Interviewer: How does a nanobody grip a surface where exposed aromatic rings lie among acidic side chains? The target is a SnoaL-like domain-containing protein from Actinoplanes.

Its sequence is: MPQIPTVENDKETAMATTTIANDFLDTQVRLLQAGDTSALAERYAEDAVFIRFDFEARGRAEIKKMFDGYLTENPEVGDLAGVKITEDLILYQAPERLNGKQYWAVGTLYFENGLVKRQTATFVERS

The starting nanobody is: QVQLVESGGGLVQPGGSLRLSCAASGSDISDYAHGWYRQAPGKQRELVAHITSKGFDLYADSVKGRFTISRDNAKNTVYLQMNSLKPEDTAVYYCNESPPFGVISRETLRRGFYSWGQGTQVTVSS

Folding the sequences together gives this model.
Amino acid sequence: MPQIPTVENDKETAMATTTIANDFLDTQVRLLQAGDTSALAERYAEDAVFIRFDFEARGRAEIKKMFDGYLTENPEVGDLAGVKITEDLILYQAPERLNGKQYWAVGTLYFENGLVKRQTATFVERS
Amino acid sequence: QVQLVESGGGLVQPGGSLRLSCAASGSDISDYAHGWYRQAPGKQRELVAHITSKGFDLYADSVKGRFTISRDNAKNTVYLQMNSLKPEDTAVYYCNESPPFGVISRETLRRGFYSWGQGTQVTVSS
Repeated sequence: MPQIPTVENDKETAMATTTIANDFLDTQVRLLQAGDTSALAERYAEDAVFIRFDFEARGRAEIKKMFDGYLTENPEVGDLAGVKITEDLILYQAPERLNGKQYWAVGTLYFENGLVKRQTATFVERS
Repeated sequence: QVQLVESGGGLVQPGGSLRLSCAASGSDISDYAHGWYRQAPGKQRELVAHITSKGFDLYADSVKGRFTISRDNAKNTVYLQMNSLKPEDTAVYYCNESPPFGVISRETLRRGFYSWGQGTQVTVSS
């Protein structure tokens, strides 16, 4: 008798993809909380580019300094509110507090050879 | 609206020094990030130096060790100290102001993210 495909196969694949994105982003948060900006920078390609509307960092040394500055805002990153992943992209949205003010942190990460090659990030006021 | 006015440009010999000023009005510079950019004729505008609202500074590789960005909050003015100037430093220098971390808010949507000065010419003659 033919087997009927189950929705569980599609759900398990979607959960596995979401779990991979969550694991990557959870590690970013853990390293930020530890203040280990050197370990954060090592997750980026040597020629990585990280942009915000007020700042652009090129290469690991500049990216480390960008994270050092970010830590002075006492970031508190909440649970993911949204995530979309392809084989080499993560789009994320999470609530975040910076010095007690609430924002949506929204960004993308593009990967090459297991490292972040390009990243965009922005913070949007929460009403 | 924020206004930024650059000054301090001029003609200088190689190895010389200049200090650029960017006087701000309509904002408190201690609440914002600032950058110095330059554009030589026929070239794209490029970042030279950046300072965050908390005072963290960053430099393009081509100027690292020679240029220093700083602020005087009492004068509401951002500076670029340029030492050991080279002919390739010849350009129009612009300052800008942006929200900390590029935060999107109702204010930034109404007024724009960036405020730019008019530029000041720096010429390093060989």

Designer: It has to cover the rings without stranding the charges. At the start, CDR2 lies against target Phe55 and a helix, while CDR3 meets the target's Phe53–Asp54 loop and the strand around Phe123. Numbering is sequential along each chain, with no antibody scheme. Every structure and outcome here is a computational estimate, not a measurement.

Interviewer: What does P100K do in CDR3?

Designer: Pro100 only grazes target Asp54. The mutation is predicted to improve binding and enters the running best. Lys100 also just brushes Asp54, but binder Lys54 and Lys64 gain salt bridges to target Glu73 and Glu62, so the benefit may be indirect.

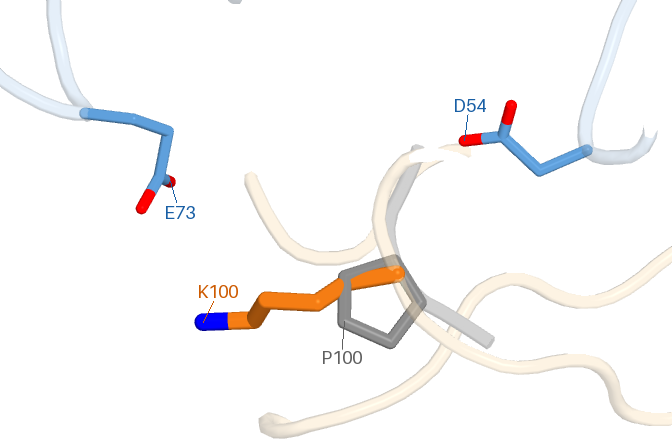
P100K, with the old side chain gray, the new one orange, and target Asp54 and Glu73 blue. Each close-up shows one of several predicted models, with close polar atoms joined by dashes; the text follows the consensus of the predictions, so the two can differ.

Interviewer: And S98G, F101G, S105T and R106S together?

Designer: Phe101 rests against target Glu73, Leu98 and Phe123, and Ser105 against target Glu125; the other two make glancing contacts. Predicted affinity is far lower, with no reliable placement of the binder. Two extra glycines may loosen CDR3, though no single mutation can be blamed.

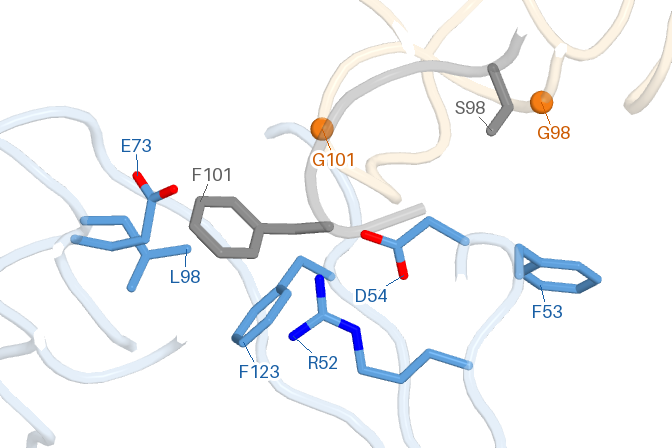
F101G and S98G near target Phe53, Asp54, Glu73, Leu98 and Phe123.

Interviewer: What about T52W, L58R, F101M and V103I?

Designer: Thr52 touches target Phe55, and Leu58 target Phe55, Ala57 and Glu62. Phe101 sits as before, while Val103 meets target Tyr103, Phe123 and Glu125. The modelled interface improves, and all four carry forward. Trp52 spans target Arg52, Phe55, Met66 and Gly69; Arg58 forms a salt bridge with target Glu62 and a hydrogen bond to the Glu56 backbone. Met101 adds target Arg52 and Tyr70, while Ile103 keeps only target Tyr103. Broader burial and charge pairing plausibly contribute, but the credit belongs to the set.

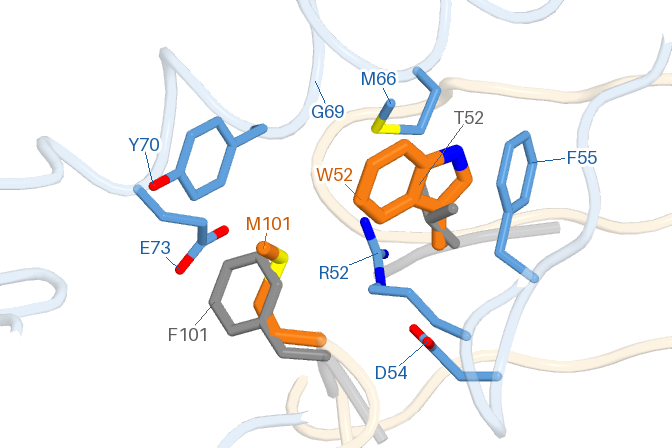
F101M and T52W among target Arg52, Phe55, Met66, Tyr70 and Glu73.

Interviewer: How does F56N fare in CDR2?

Designer: Phe56 lies along target Lys65, Asp68, Gly69 and Thr72. Predicted affinity is about the same, so the running best stands. Asn56 touches target Glu62 instead, suggesting that the ring is dispensable.

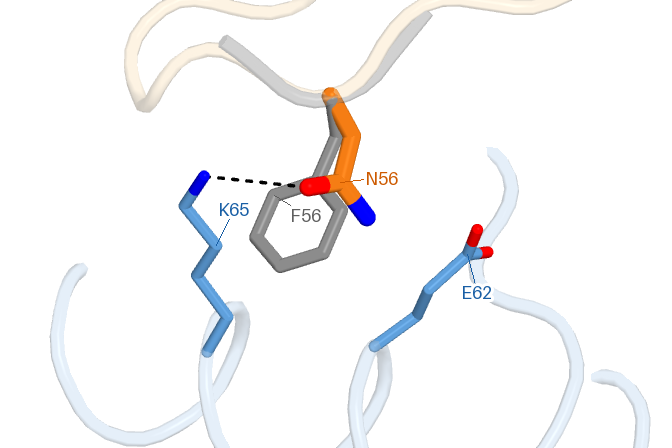
F56N with target Glu62 and Lys65, the old binder overlaid on the new pose.

Interviewer: What happens with Y114I?

Designer: Tyr114 leans on target Phe53 and hydrogen-bonds to its backbone. The mutation is expected to hurt. Ile114 scarcely reaches Phe53, and the loss of both ring and hydroxyl probably explains the cost.

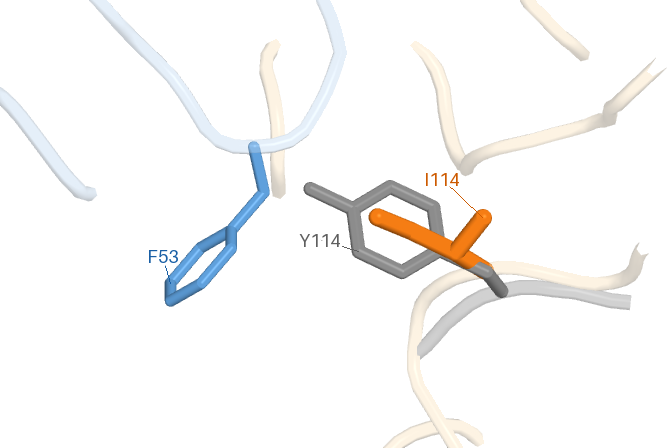
Y114I beside target Phe53.

Interviewer: Suppose R58N, I103R, I104M and F113Y are combined?

Designer: Arg58 pairs with target Glu62, Ile103 touches target Tyr103, and Phe113 covers target Phe53 and Asp54. Ile104 contacts target Phe53 and Val124, bonding backbone to backbone with Phe123 and Glu125. This variant is predicted to impair binding severely and yields no dependable pose. Losing a salt bridge while disturbing the strand pairing could be responsible.

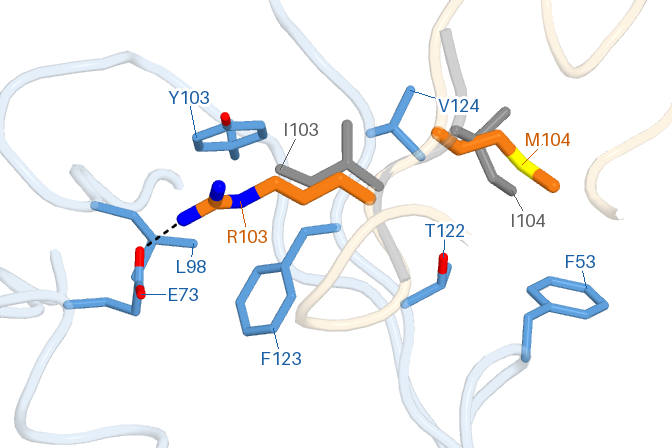
I104M and I103R near target Phe53, Tyr103, Phe123 and Val124.

Interviewer: And G102Y alone?

Designer: The Gly102 backbone hydrogen-bonds to target Asp54 and Thr122. Predicted affinity is much lower with tyrosine, and the binder's position becomes uncertain. A backbone this close to the target probably leaves no room for a ring.

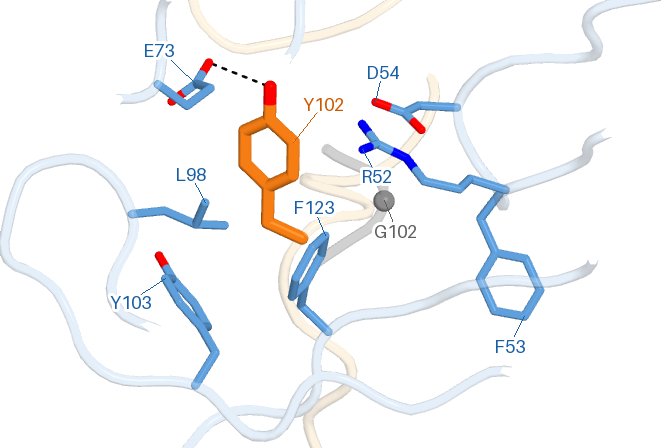
G102Y amid target Arg52, Phe53, Asp54 and Phe123.

Interviewer: What comes of W52I, R58L, M101D and S105T?

Designer: Trp52 and Arg58 flank target Phe55, and Ser105 touches target Glu125. Met101 nestles among target Arg52, Tyr70, Glu73, Leu98 and Phe123. The modelled interface deteriorates sharply. Ile52 retains only target Phe55, Leu58 cannot form the salt bridge, and Asp101 brings negative charge near target Glu73; Thr105 keeps its contact. Lost packing and repulsion probably compound each other.

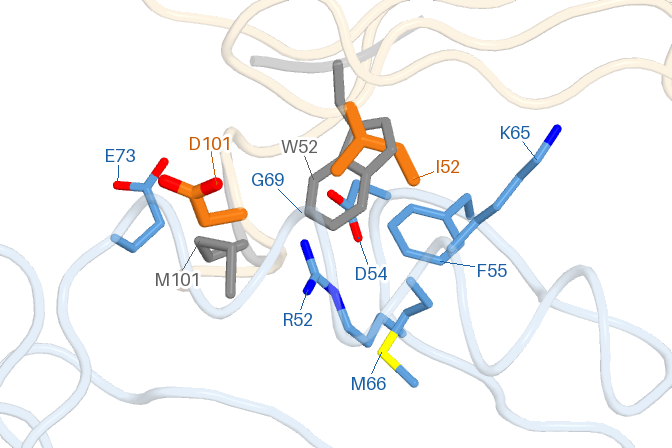
M101D and W52I with target Arg52, Phe55, Met66 and Glu73.

Interviewer: What if M101G removes that side chain?

Designer: Met101 has those five neighbors, plus a backbone hydrogen bond to target Asp54. Predicted binding hardly changes, and methionine stays. The Gly101 backbone bonds to target Arg52, while binder Trp52 and Lys54 gain contacts that may compensate.

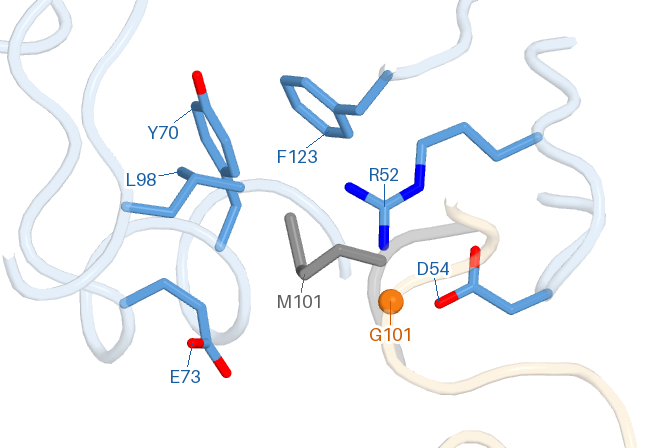
M101G among target Arg52, Asp54, Tyr70, Glu73 and Phe123.

Interviewer: How about A33V, F56H, G102N and Y114P?

Designer: Ala33 and Gly102 contact target Asp54, Phe56 the helix, and Tyr114 target Phe53. The combination is predicted to diminish binding. The pose shifts, and Asn102 makes several hydrogen bonds, including to target Ala121 and Thr122. His56 meets target Phe55, but Val33 and Pro114 have no stable partners. The new bonds apparently cannot offset the losses.

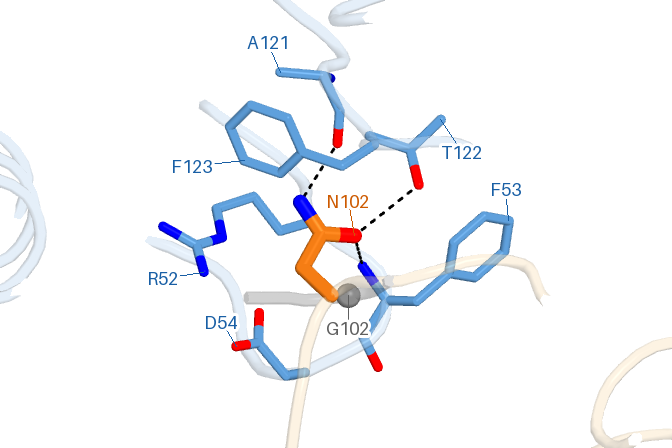
G102N with target Phe53, Asp54, Ala121, Thr122 and Phe123.

Interviewer: And A33Y, F56W, M101W and R106Y?

Designer: Ala33 touches target Asp54, Phe56 the helix, and Met101 the pocket by target Phe123; Arg106 skims target Glu125 and Ser127. These mutations are expected to hurt badly, and no trustworthy pose emerges. Four large aromatics may overcrowd the interface.

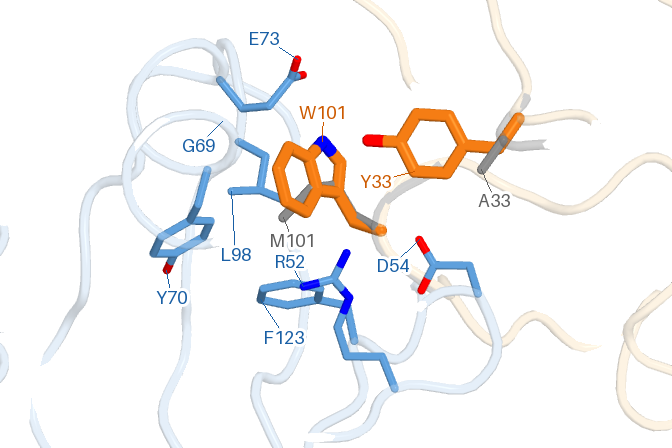
M101W and A33Y near target Asp54, Tyr70, Glu73 and Phe123.

Interviewer: What do S53I, K54I, S105K and Y114S do?

Designer: Binder Ser53 and Lys54 have no persistent contacts here, while Ser105 meets target Glu125 and Tyr114 target Phe53. Predicted affinity is far lower, without a credible pose. Losing the tyrosine may contribute, as Y114I suggests, but the effects cannot be separated.

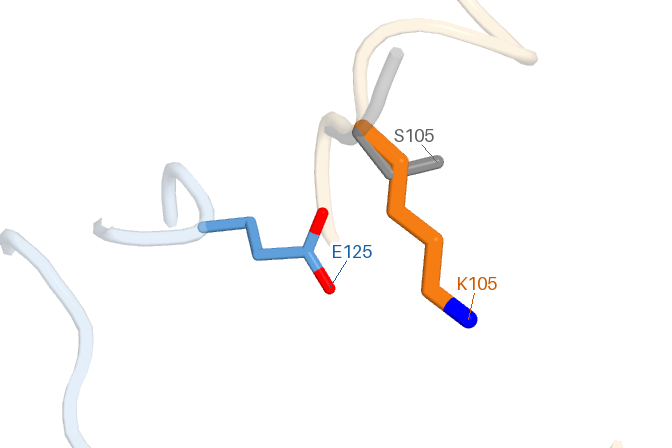
S105K beside target Glu125.

Interviewer: What about R58V, S98Y, G102L and I103V?

Designer: Arg58 engages target Phe55, Glu56 and Glu62; Ser98 and Gly102 meet target Asp54, and Ile103 target Tyr103. The variant is predicted to impair binding greatly, leaving the pose unresolved. Crowding at binder position 102 and the missing salt bridge are plausible causes.

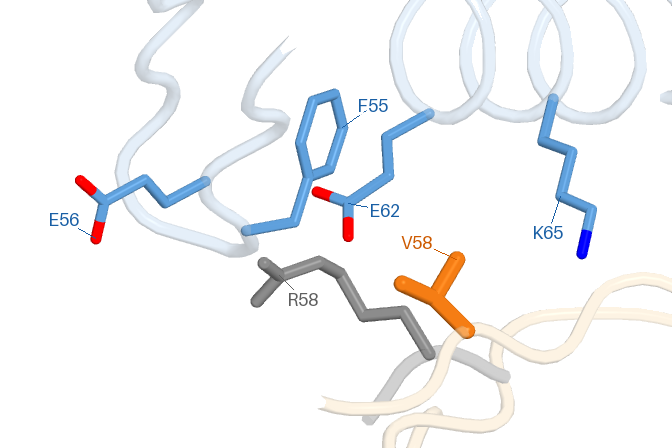
R58V with target Phe55, Glu56, Glu62 and Lys65.

Interviewer: How does H50W compare?

Designer: His50 touches target Phe55 and hydrogen-bonds to the Asp54 backbone. The expected effect is neutral, so histidine remains. Trp50 lies against target Asp54, Phe55 and Glu56, perhaps trading the hydrogen bond for comparable packing.

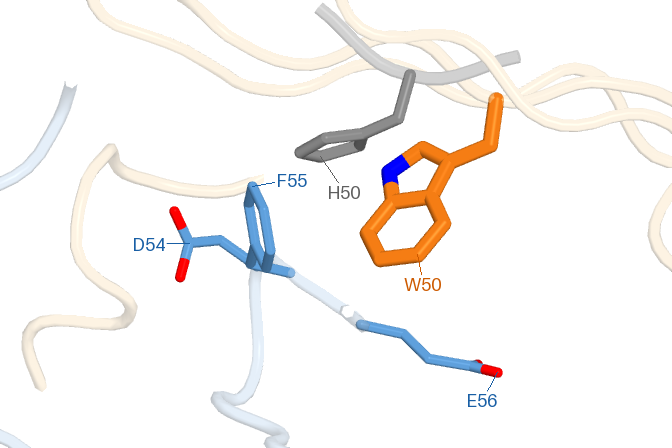
H50W beside target Asp54, Phe55 and Glu56.

Interviewer: And Y32K in CDR1?

Designer: Tyr32 has no lasting contact with the target. The mutation is predicted to boost binding and joins the running best. Lys32 has none either, so direct contacts don't explain the result. Elsewhere, binder Lys54 gains a hydrogen bond to target Thr72, and Trp52 reaches target Asp54. Added positive charge may suit this acidic surface.

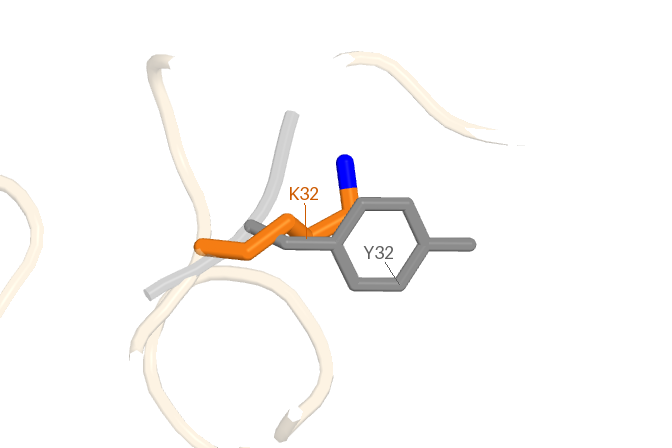
Y32K, with no target residue near enough to draw.

Interviewer: What does reverting with M101F do?

Designer: Met101 still contacts target Arg52, Tyr70, Glu73, Leu98 and Phe123. Predicted affinity is essentially unchanged, and methionine is kept. Phe101 exchanges target Arg52 and Tyr70 for Tyr103, while binder Lys100 loses a salt bridge to target Glu73. Either side chain seems to fit.

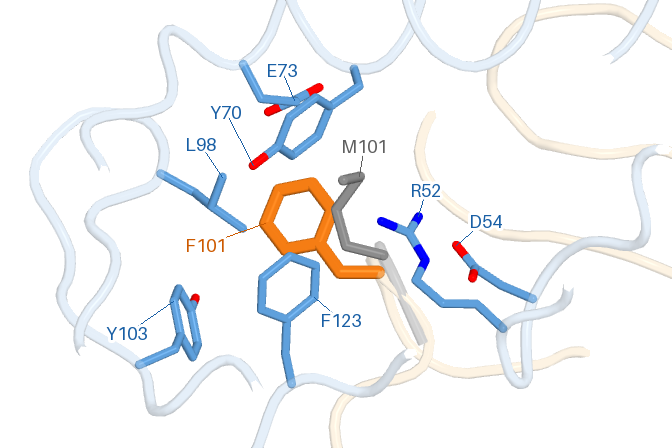
M101F among target Arg52, Tyr70, Glu73, Tyr103 and Phe123.

Interviewer: What happens with F56E?

Designer: Phe56 now rests on target Ala57, Glu62 and Lys65. The modelled interface deteriorates. The new glutamate forms a salt bridge with target Lys65, but binder Trp52 and Lys54 lose contacts. Since asparagine is tolerated in an earlier variant, the likelier problem is negative charge near the target's acids.

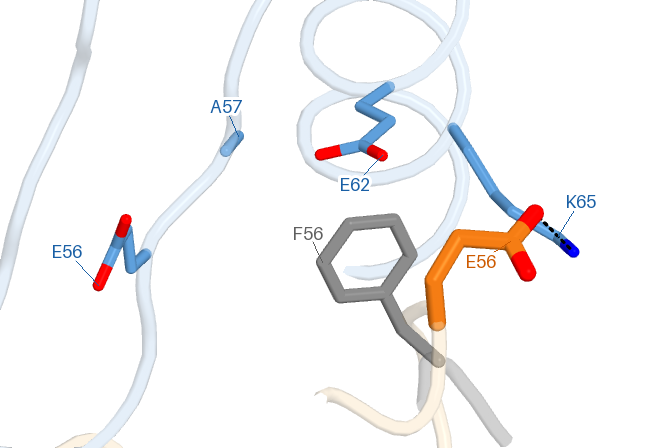
F56E with target Glu56, Ala57, Glu62 and Lys65.

Interviewer: And M101V?

Designer: Met101 occupies the same pocket. Valine is predicted to diminish binding strongly. It touches only target Glu73 and Phe123, and binder Ile104 loses target Val124. Given glycine's earlier tolerance, lost packing alone is a poor explanation; branching next to the backbone may distort CDR3.

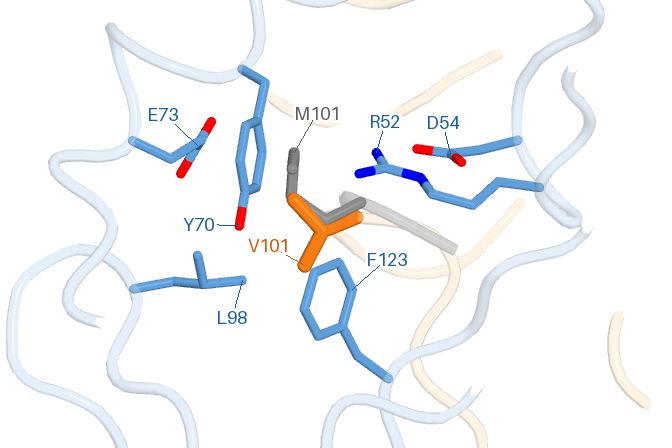
M101V among target Arg52, Tyr70, Glu73, Leu98 and Phe123.

Interviewer: Which design is best overall?

Designer: The one carrying Y32K, T52W, L58R, P100K, F101M and V103I. Its predicted affinity is far higher than the starting design's, with moderate confidence in the modelled interface.

Its sequence is: QVQLVESGGGLVQPGGSLRLSCAASGSDISDKAHGWYRQAPGKQRELVAHIWSKGFDRYADSVKGRFTISRDNAKNTVYLQMNSLKPEDTAVYYCNESPKMGIISRETLRRGFYSWGQGTQVTVSS

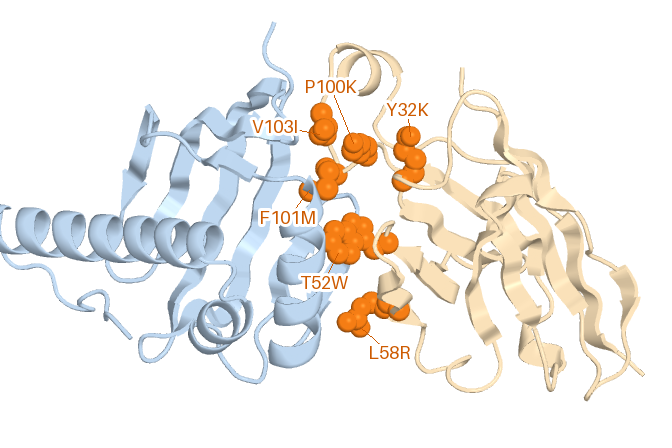
The final complex, with the target pale blue, the binder pale orange, and side chains that differ from the start as orange spheres.

Interviewer: So what does this target want from a binder?

Designer: The predictions favor a closely fitted CDR3: glycine at 102 against target Asp54, hydrophobic Ile104 pairing its backbone with target Phe123 and Glu125, and aromatics at 113 and 114 beside target Phe53, with Tyr114 supplying a hydrogen bond. In CDR2 they favor a broad ring at 52 over target Phe55 and Met66, and arginine at 58 facing target Glu62, although neither is tested alone. Lysines at binder positions 32 and 100 are each expected to help, possibly by complementing the acidic surface.

Binder position 101 accepts methionine, phenylalanine or even glycine, while 50 tolerates tryptophan and 56 asparagine. The predictions argue against valine at 101, bulk at 102, giving up Tyr114, and negative charge at 56 or, less certainly, 101.